# Side-chain swaps in a minibinder against an IS200/IS605 family transposase

The starting design is a helical minibinder of 74 residues that lays its first two helices across the strands and adjoining loops of its target, an IS200/IS605 family transposase from Bacteria candidate phyla. All structures and binding outcomes here are computed, and none has been measured.

Target sequence: MPIYRLSHCLYQCEYHIVIVTKYRKKIFDKGIFSYFDTKLAEITSHYPPIQFIEVNHDKDHIHMLVSIPPTMSVGKVVGIIKQNTAKQIKKKFPFIKDVYWGTDSIWSEGYFVTTVGKNEAMIKKYIIDQGKKDSGQTLFSV

Starting design: SIERIIMSYYNFGLQAEGLMDQATTKQQLEDLAFIAKIFISFLEKSYGNRPEAPGILKYLKEVLARIEEKAKNM

Folding the sequences together gives this model.
Amino acid sequence: MPIYRLSHCLYQCEYHIVIVTKYRKKIFDKGIFSYFDTKLAEITSHYPPIQFIEVNHDKDHIHMLVSIPPTMSVGKVVGIIKQNTAKQIKKKFPFIKDVYWGTDSIWSEGYFVTTVGKNEAMIKKYIIDQGKKDSGQTLFSV
Amino acid sequence: SIERIIMSYYNFGLQAEGLMDQATTKQQLEDLAFIAKIFISFLEKSYGNRPEAPGILKYLKEVLARIEEKAKNM
């Protein structure tokens, strides 16, 4: 698993995220999933620290392994994913727009999330040595 | 590392046991079982060829069976 960098932070914050289609409708085939995947890539292009390490699907759910920077909440990132993909999928595929007519989204409310690793993806702030040189002693001992 | 990712499935199993113990409704257990099935499927699909996978799959399937039994009895 790669260690990622922001300007003042080294981190490794990876998550399993599961989202489910509204009413568990089986809308995802290979083509619709391929389009969904392109919308995740657009999220990364706009928010480069958000990296989709693995994405799998079945007809009624998406399971993602995602790196999320410590400056963003998981809830915020899930919201971005749901909002952007629902809007664009409904626009691209008229039958999905019809299936979910009168609703704001194609996704069920809520999500499941768990961290990769037992200690959660704790950021030990591996900028500790850099912080030493710039502003003083290491702030963390763990 | 791939080992760290695979171990996260075992850690999901531990978390699922805790959530199963805390559940107060049948619906909560049914939702948990659904998530557990997703984790089992994803581990098989993505890492089924890894030597670590068979033991973790066995454990997760045992956890799933316990969740389903508890839901049935609630």
């Amino acid at each position: 698993m790669p260690i990622y960098r922001l300007s003042h932070c080294l981190y490794q914050c990876e998550y399993h995220i599961v989202i489910v289609t509204k009413y568990r409708k089986k809308i995802f085939d290979k083509g619709i999933f391929s389009y969904f995947d392109t919308k995740l890539a657009e999220i990364t292009s706009h928010y480069p620290p958000i990296q989709f390490i693995e994405v799998n699907h079945d007809k009624d759910h998406i399971h993602m392994l995602v790196s999320i920077p410590p400056t963003m909440s998981v809830g915020k990132v899930v919201g971005i994913i749901k909002q952007n993909t629902a809007k664009q999928i409904k626009k691209k595929f008229p039958f999905i727009k019809d299936v979910y007519w009168g609703t704001d989204s194609i996704w069920s409310e809520g999500y499941f999330v768990t961290t990769v690793g037992k200690n959660e993806a704790m950021i030990k702030k591996y900028i500790i040595d850099q912080g030493k040189k710039d502003s003083g002693q290491t702030l963390f001992s763990v | 590392s791939i080992e760290r990712i695979i171990m996260s499935y075992y850690n999901f199993g531990l978390q699922a046991e805790g959530l199963m113990d805390q559940a107060t409704t049948k619906q909560q257990l049914e939702d948990l079982a659904f998530i557990a099935k997703i984790f089992i499927s994803f581990l098989e699909k993505s890492y089924g060829n890894r030597p670590e996978a068979p033991g973790i799959l066995k454990y997760l399937k045992e956890v799933l069976a316990r969740i389903e039994e508890k839901a049935k009895n609630m």

On binder helix 1, Arg4 forms a salt bridge with target Glu14, Ser8 and Tyr9 meet target His16, and Phe12 rests on target Phe112. Helix 2 runs from Asp31 and Phe34, at target Arg24, through Ile38 and Phe39, over target His63, to Phe42 and Ser46, beside target Glu54 and Asn56. Each design below is made from, and compared with, the best so far, called the parent sequence.

## Y9F

With Y9F applied, predicted binding to the target is enhanced. Both the old and new rings lie against target His16, but the pose shifts and binder Phe34 picks up target Asp60. The tyrosine hydroxyl has no hydrogen-bond partner on the target, so removing it may lower the cost of burying the ring. Y9F is carried forward.

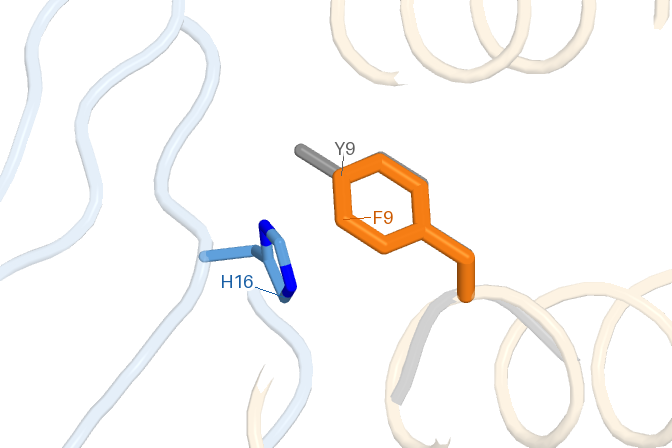
Y9F beside target His16, with the old binder laid onto the new pose; the old side chain is gray, the new one orange and target residues blue. These views use one predicted model apiece and draw its polar contacts as dashes; the text goes by what most predictions agree on, which may be fewer bonds.

## F12K

F12K is predicted to weaken binding. Binder Phe12 lies against target Phe112, whereas the lysine variant cannot be placed reliably. A flexible, charged chain is probably a poor substitute in this aromatic pairing. Phe12 stays.

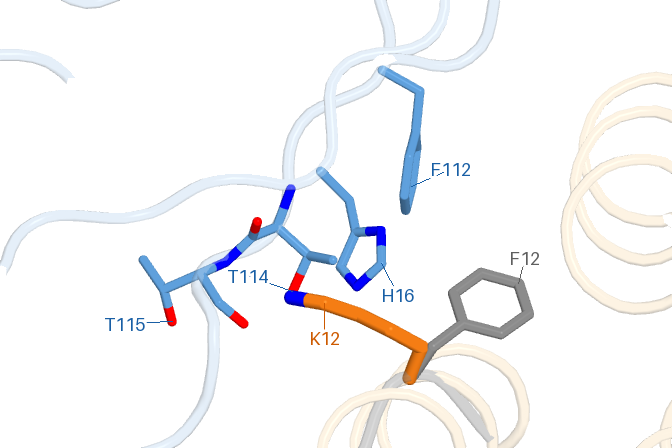
F12K laid onto the earlier pose, near target His16, Phe112, Thr114 and Thr115.

## E3I

With E3I in place, modelled binding is about the same as for the parent sequence. The pose moves, but neither side chain at this helix 1 position keeps in touch with the target, which may explain the indifference. The swap is not kept.

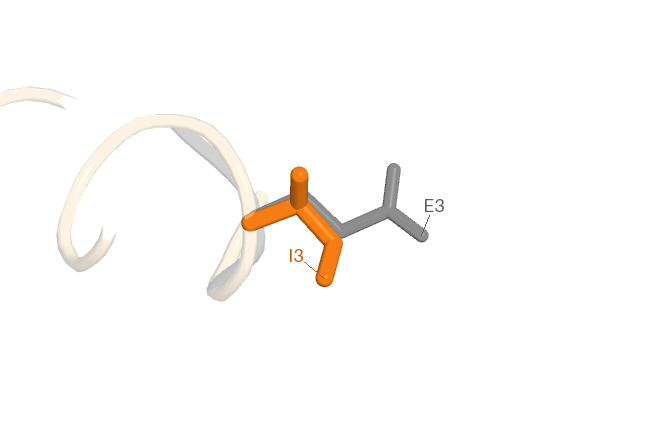
E3I, with the old binder laid onto the new pose and no target residue near enough to draw.

## E3S+I38K+G55Y

With E3S+I38K+G55Y, the binder's computed hold on the target loosens. Binder Ile38 fits against target Val18, His61 and His63; lysine keeps His61 and forms a salt bridge with target Asp60, but leaves the others. As the pose shifts, target Leu65 exchanges binder Ile5 for Tyr47. Binder positions 3 and 55 make no lasting contact, so lost packing at 38 is the likeliest cause. The parent sequence stands.

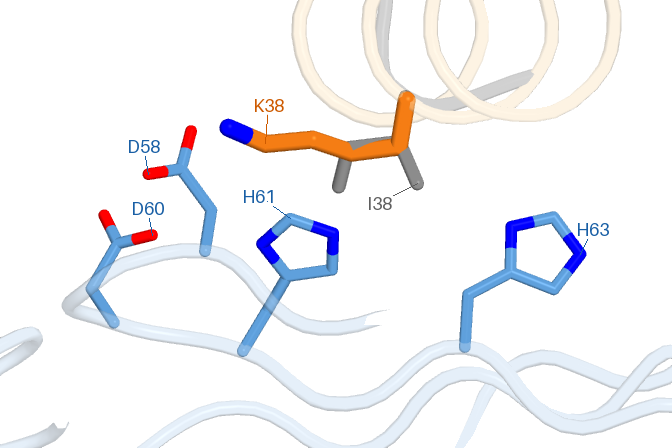
I38K among target Asp58, Asp60, His61 and His63, with the old binder laid onto the new pose.

## E3R+K45S

The E3R+K45S variant is expected to keep the affinity of the parent sequence. Binder Lys45, on helix 2, leans on target Asn56 and hydrogen-bonds to the backbone of target His57. In a shifted pose, serine bonds to Asn56 instead, perhaps an even trade, while binder Arg3 finds no steady partner. Neither swap is adopted.

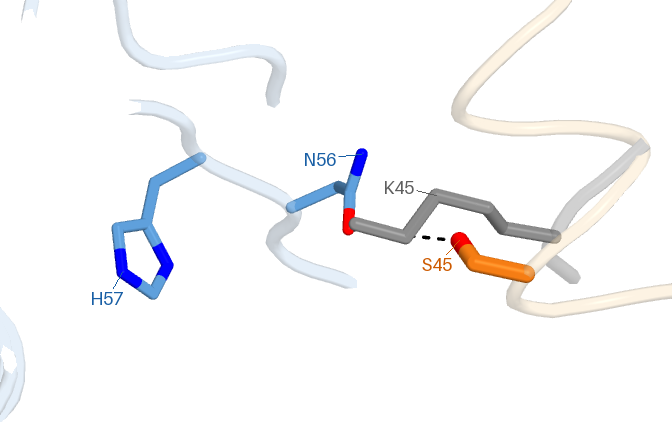
K45S beside target Asn56 and His57.

## F39M+E52Y

With F39M+E52Y applied, predicted binding is reduced. Binder Phe39 spans target His16, His63, Phe112 and Thr114, while methionine reaches only the histidines. The pose also moves, costing binder Arg4 its hydrogen bond to target Gln12. Position 52, on binder helix 3, stays off the interface, which points to the missing ring as the problem. Both swaps are dropped.

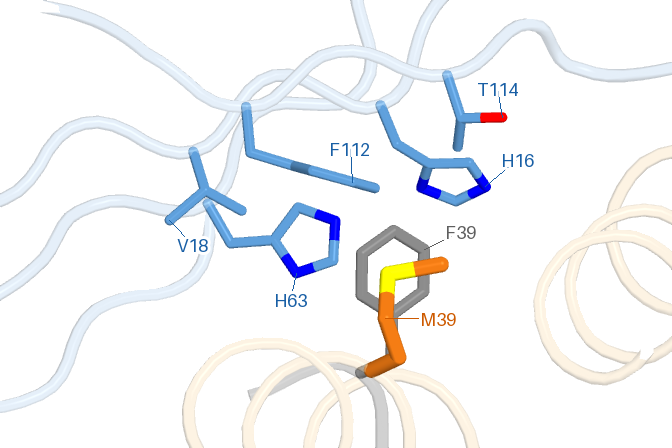
F39M among target His16, Val18, His63, Phe112 and Thr114.

## F12V+S46R+A53F

F12V+S46R+A53F weakens computed binding. Binder Val12 loses the contact with target Phe112 and only grazes Thr114. Binder Arg46 replaces serine's hydrogen bond to target Glu54 with a salt bridge, and binder Phe53 makes no stable contact. In the altered pose, binder Arg4 leaves target Gln12 and binder Phe39 leaves target Thr114. Losing the ring at 12 may outweigh the new charge pair, though the effects cannot be separated. None is kept.

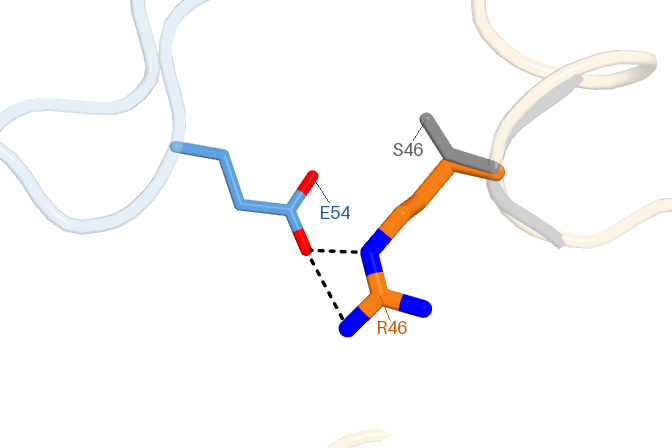
S46R beside target Glu54, with the old binder laid onto the new pose.

## S8N+G55N

With S8N+G55N in place, predicted binding is far weaker than for the parent sequence. Binder Ser8 hydrogen-bonds to target His16 and tucks against target Val116, while Gly55 sits off the interface in binder helix 3. Asparagine may be too large for the serine's site, but no dependable pose is available to check this. The design is set aside.

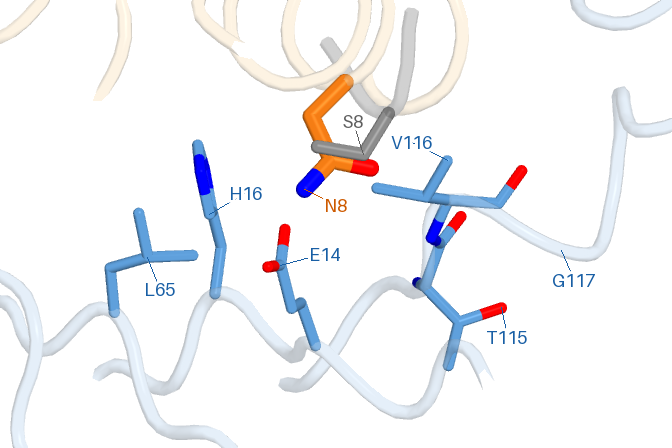
S8N among target Glu14, His16, Leu65 and Val116.

## I5V+I38R+E52S

With I5V+I38R+E52S, the modelled hold on the target loosens. Like lysine before it, binder Arg38 pairs with target Asp60 and gives up target Val18 and His63. Shortening binder Ile5 loses target Met1 and leaves only a faint touch on target Leu65, while binder position 52 remains out of contact. The pose shifts, and either loss of packing could be responsible. The parent sequence is retained.

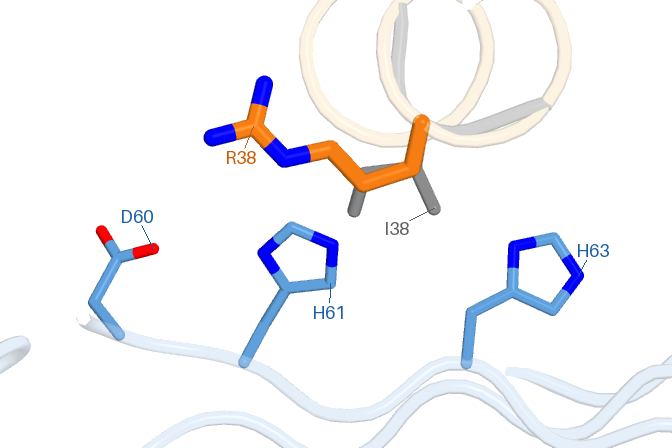
I38R near target Asp60, His61 and His63, with the old binder laid onto the new pose.

## I35T+F42L+P51E

The I35T+F42L+P51E variant is predicted to lose affinity. In the parent sequence, Ile35 covers target Val18 and Phe112, and binder Phe42 covers target Glu54, Asn56 and His63; the binder's loop residue Pro51 has no regular partner. The variant's placement is uncertain, but smaller side chains plausibly thin the nonpolar face of helix 2. These swaps are discarded.

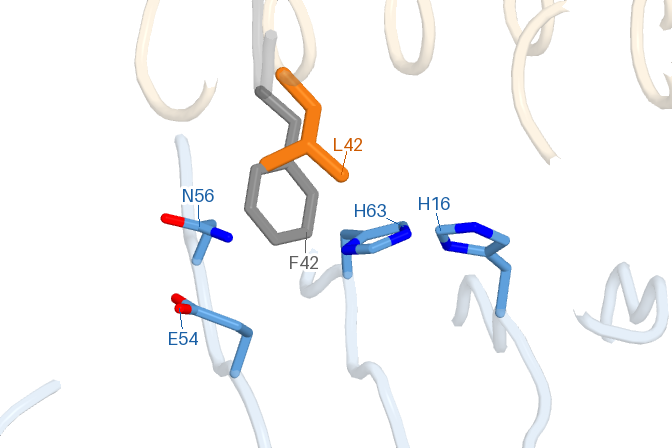
F42L near target His16, Glu54, Asn56 and His63.

## S8H+F34V

With S8H+F34V applied, computed binding is greatly reduced. No trustworthy pose emerges. Histidine may crowd binder Ser8's site at target His16 and Val116, and valine may fall short of target Val20, Arg24 and Asp60, which binder Phe34 reaches. Neither swap goes forward.

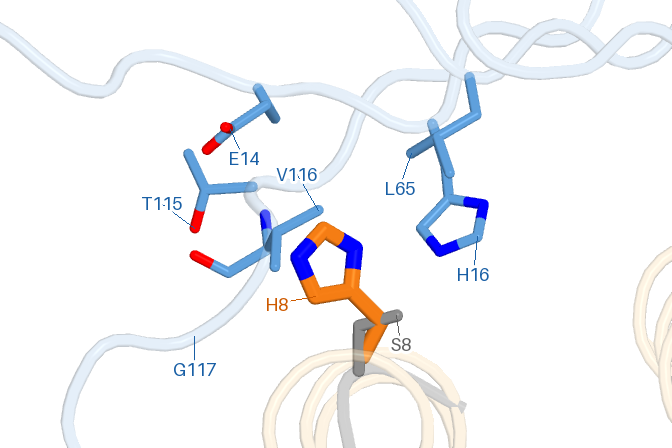
S8H laid onto the earlier pose, near target Glu14, His16, Leu65 and Val116.

## Y10K+S46F

Y10K+S46F improves predicted binding by a large margin. Binder Phe46 gives up serine's hydrogen bond to target Glu54 but lies along the target strand at Glu54, Val55 and Asn56. Even polar residues offer carbon surface that a ring can cover. The pose shifts, bringing binder Asp31, Phe34 and Ile35 against target Ile128, His61 and Tyr126, respectively, while binder Arg4 loses its bond to target Gln12.

Binder position 10 has no steady contact before or after, so Phe46 is the likelier contributor, although it is not tested alone. Both swaps join the parent sequence.

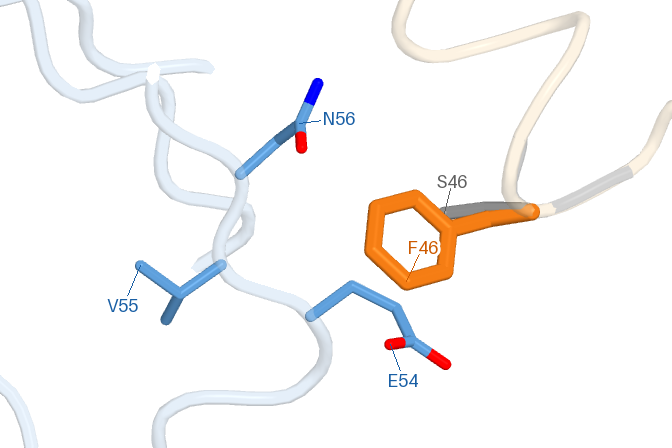
S46F along target Glu54, Val55 and Asn56, with the old binder laid onto the new pose.

## R4K+S41F+F42L

With R4K+S41F+F42L in place, modelled binding is much weaker than for the parent sequence. Despite keeping the charge, binder Lys4 loses the salt bridge to target Glu14 and settles on target Val116 and Gly117. Binder Leu42 lets go of target Glu54 and Leu65, and binder Phe41 lacks serine's light touch on target Asn56. Binder Ile38 and Phe39 also lose target His63. The damage may well be cumulative, and nothing is kept.

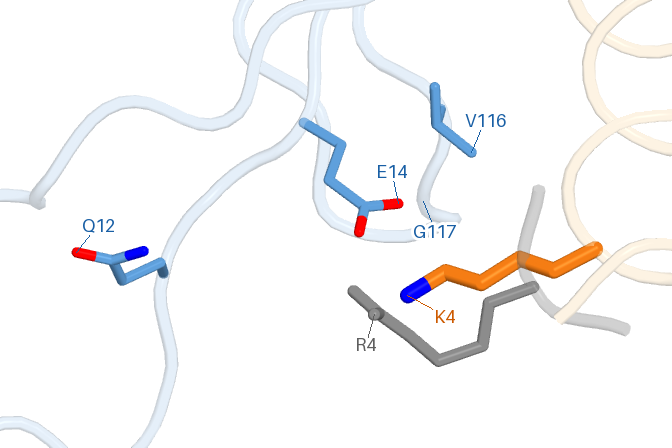
R4K near target Gln12, Glu14, Val116 and Gly117.

## F34E

With F34E, the binder's predicted hold loosens sharply. Binder Phe34 nestles among target Val20, Arg24, Asp60 and His61; glutamate offers only a salt bridge to Arg24, and binder Phe42 also loses target Leu65. This single swap suggests that covering the patch is worth far more than pairing with its charge. Phe34 stays.

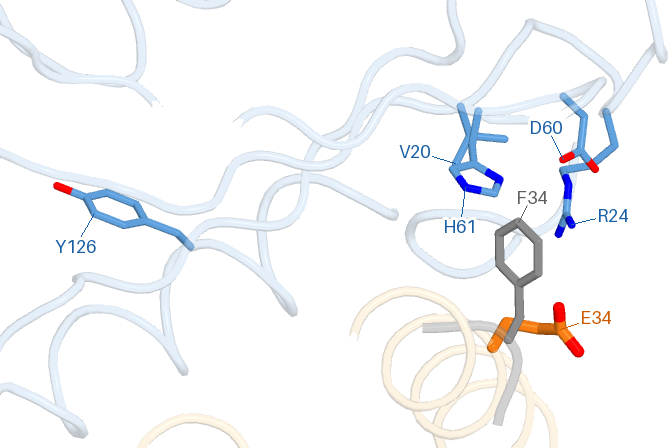
F34E among target Val20, Arg24, Asp60, His61 and Tyr126.

## G18E+S41D

The G18E+S41D variant is expected to lose a great deal of affinity. In the parent sequence, Gly18 of helix 1 has no lasting contact and Ser41 only brushes target Asn56. The variant has no reliable pose, and these sparse contacts do not explain the loss. The parent sequence is unchanged.

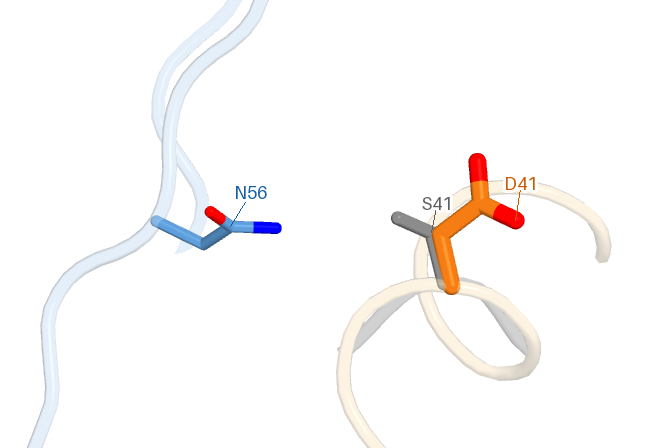
S41D laid onto the earlier pose, beside target Asn56.

## L14Q+Q15L+G18E

With L14Q+Q15L+G18E applied, predicted binding is enhanced. Binder Gln15 hydrogen-bonds to target Thr114 and rests on target Ala121, whereas leucine just skims target Phe112, Thr114 and Met122. Binder positions 14 and 18 have no steady partners. Leucine may suit this fairly nonpolar spot, but the contacts do not clearly explain the gain. All three swaps are carried forward, and the tolerance of G18E here casts suspicion on S41D in the preceding design.

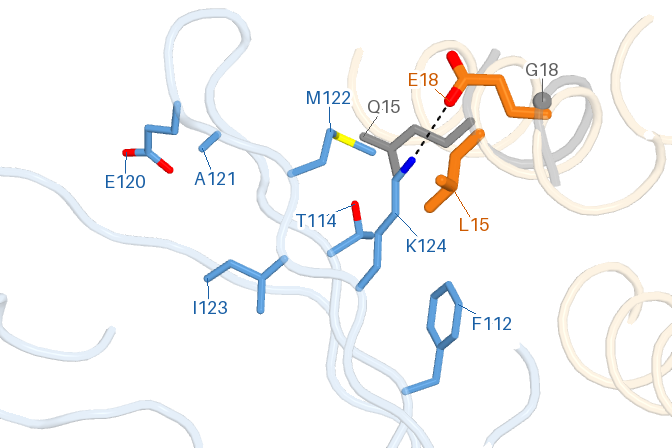
Q15L+G18E near target Phe112, Thr114 and Glu120 through Lys124.

## S1N+I38L+F42N

S1N+I38L+F42N greatly weakens computed binding. Binder Leu38 keeps target His61 but loses Val18 and His63, suggesting that isoleucine's branching matters as well as its hydrophobicity. Binder Asn42 retains only target His63, and binder Phe46 slips off target Val55. Binder position 1 is out of contact, so the helix 2 swaps are the probable cause. None is adopted.

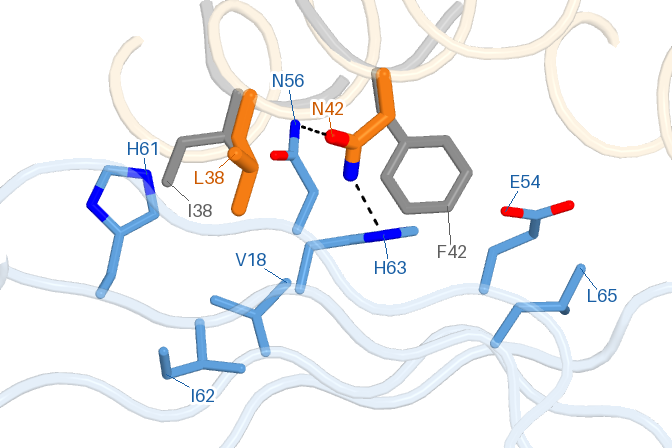
I38L+F42N among target Val18, Glu54, Asn56, His61 and His63.

## Q22W+F39E

With Q22W+F39E in place, predicted binding is far weaker than for the parent sequence. Binder Glu39 hydrogen-bonds to target His16 and His63 but abandons target Phe112 and Thr114. Those bonds probably cannot repay the lost packing and the cost of burying a charge. Binder residue 22 also moves from target Phe140 to Lys125, and binder Phe34 loses target Val20, so the cause may be shared. Both swaps are dropped.

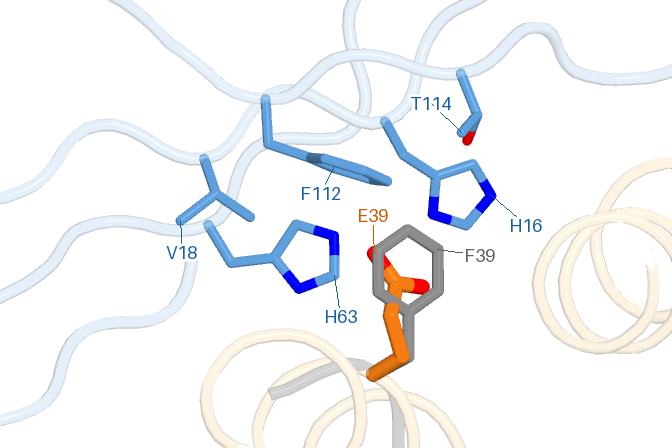
F39E among target His16, Val18, His63, Phe112 and Thr114.

## Y9F+Y10K+L14Q+Q15L+G18E+S46F

The best design overall carries these swaps. It has a confidently modelled interface and is predicted to bind far better than the starting design.

Final sequence: SIERIIMSFKNFGQLAEELMDQATTKQQLEDLAFIAKIFISFLEKFYGNRPEAPGILKYLKEVLARIEEKAKNM

Beyond its contacts on the strands, the binder gathers Leu19, Gln22, Ala23 and Gln28 around target Phe140, and sets Asp31 against target Ile128 and Leu139.

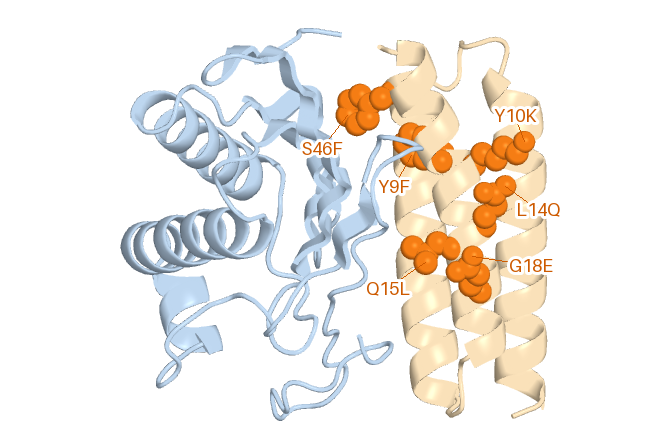
The final complex, with the target pale blue, the binder pale orange and side chains that differ from the start as orange spheres.

## What this target wants from a binder

The predictions favor broad nonpolar coverage from binder helix 2: Phe34 at target Val20 and Arg24, branched Ile35 and Ile38 at target Val18, Phe39 between target His16 and Phe112, and Phe42 and Phe46 along target Glu54 to Asn56. On helix 1, they favor Arg4 for target Glu14, a small Ser8 and a hydroxyl-free Phe9 at target His16, and Phe12 against target Phe112. Of these preferences, only those at binder positions 9, 12 and 34 rest on single swaps; the rest are inferred from combinations. Binder positions 3 and 45 appear tolerant.

The predictions argue against enlarging binder Ser8, shrinking the interface rings, or trading packing at binder positions 34, 38 and 39 for a charged side chain, even one that gains a salt bridge or hydrogen bond.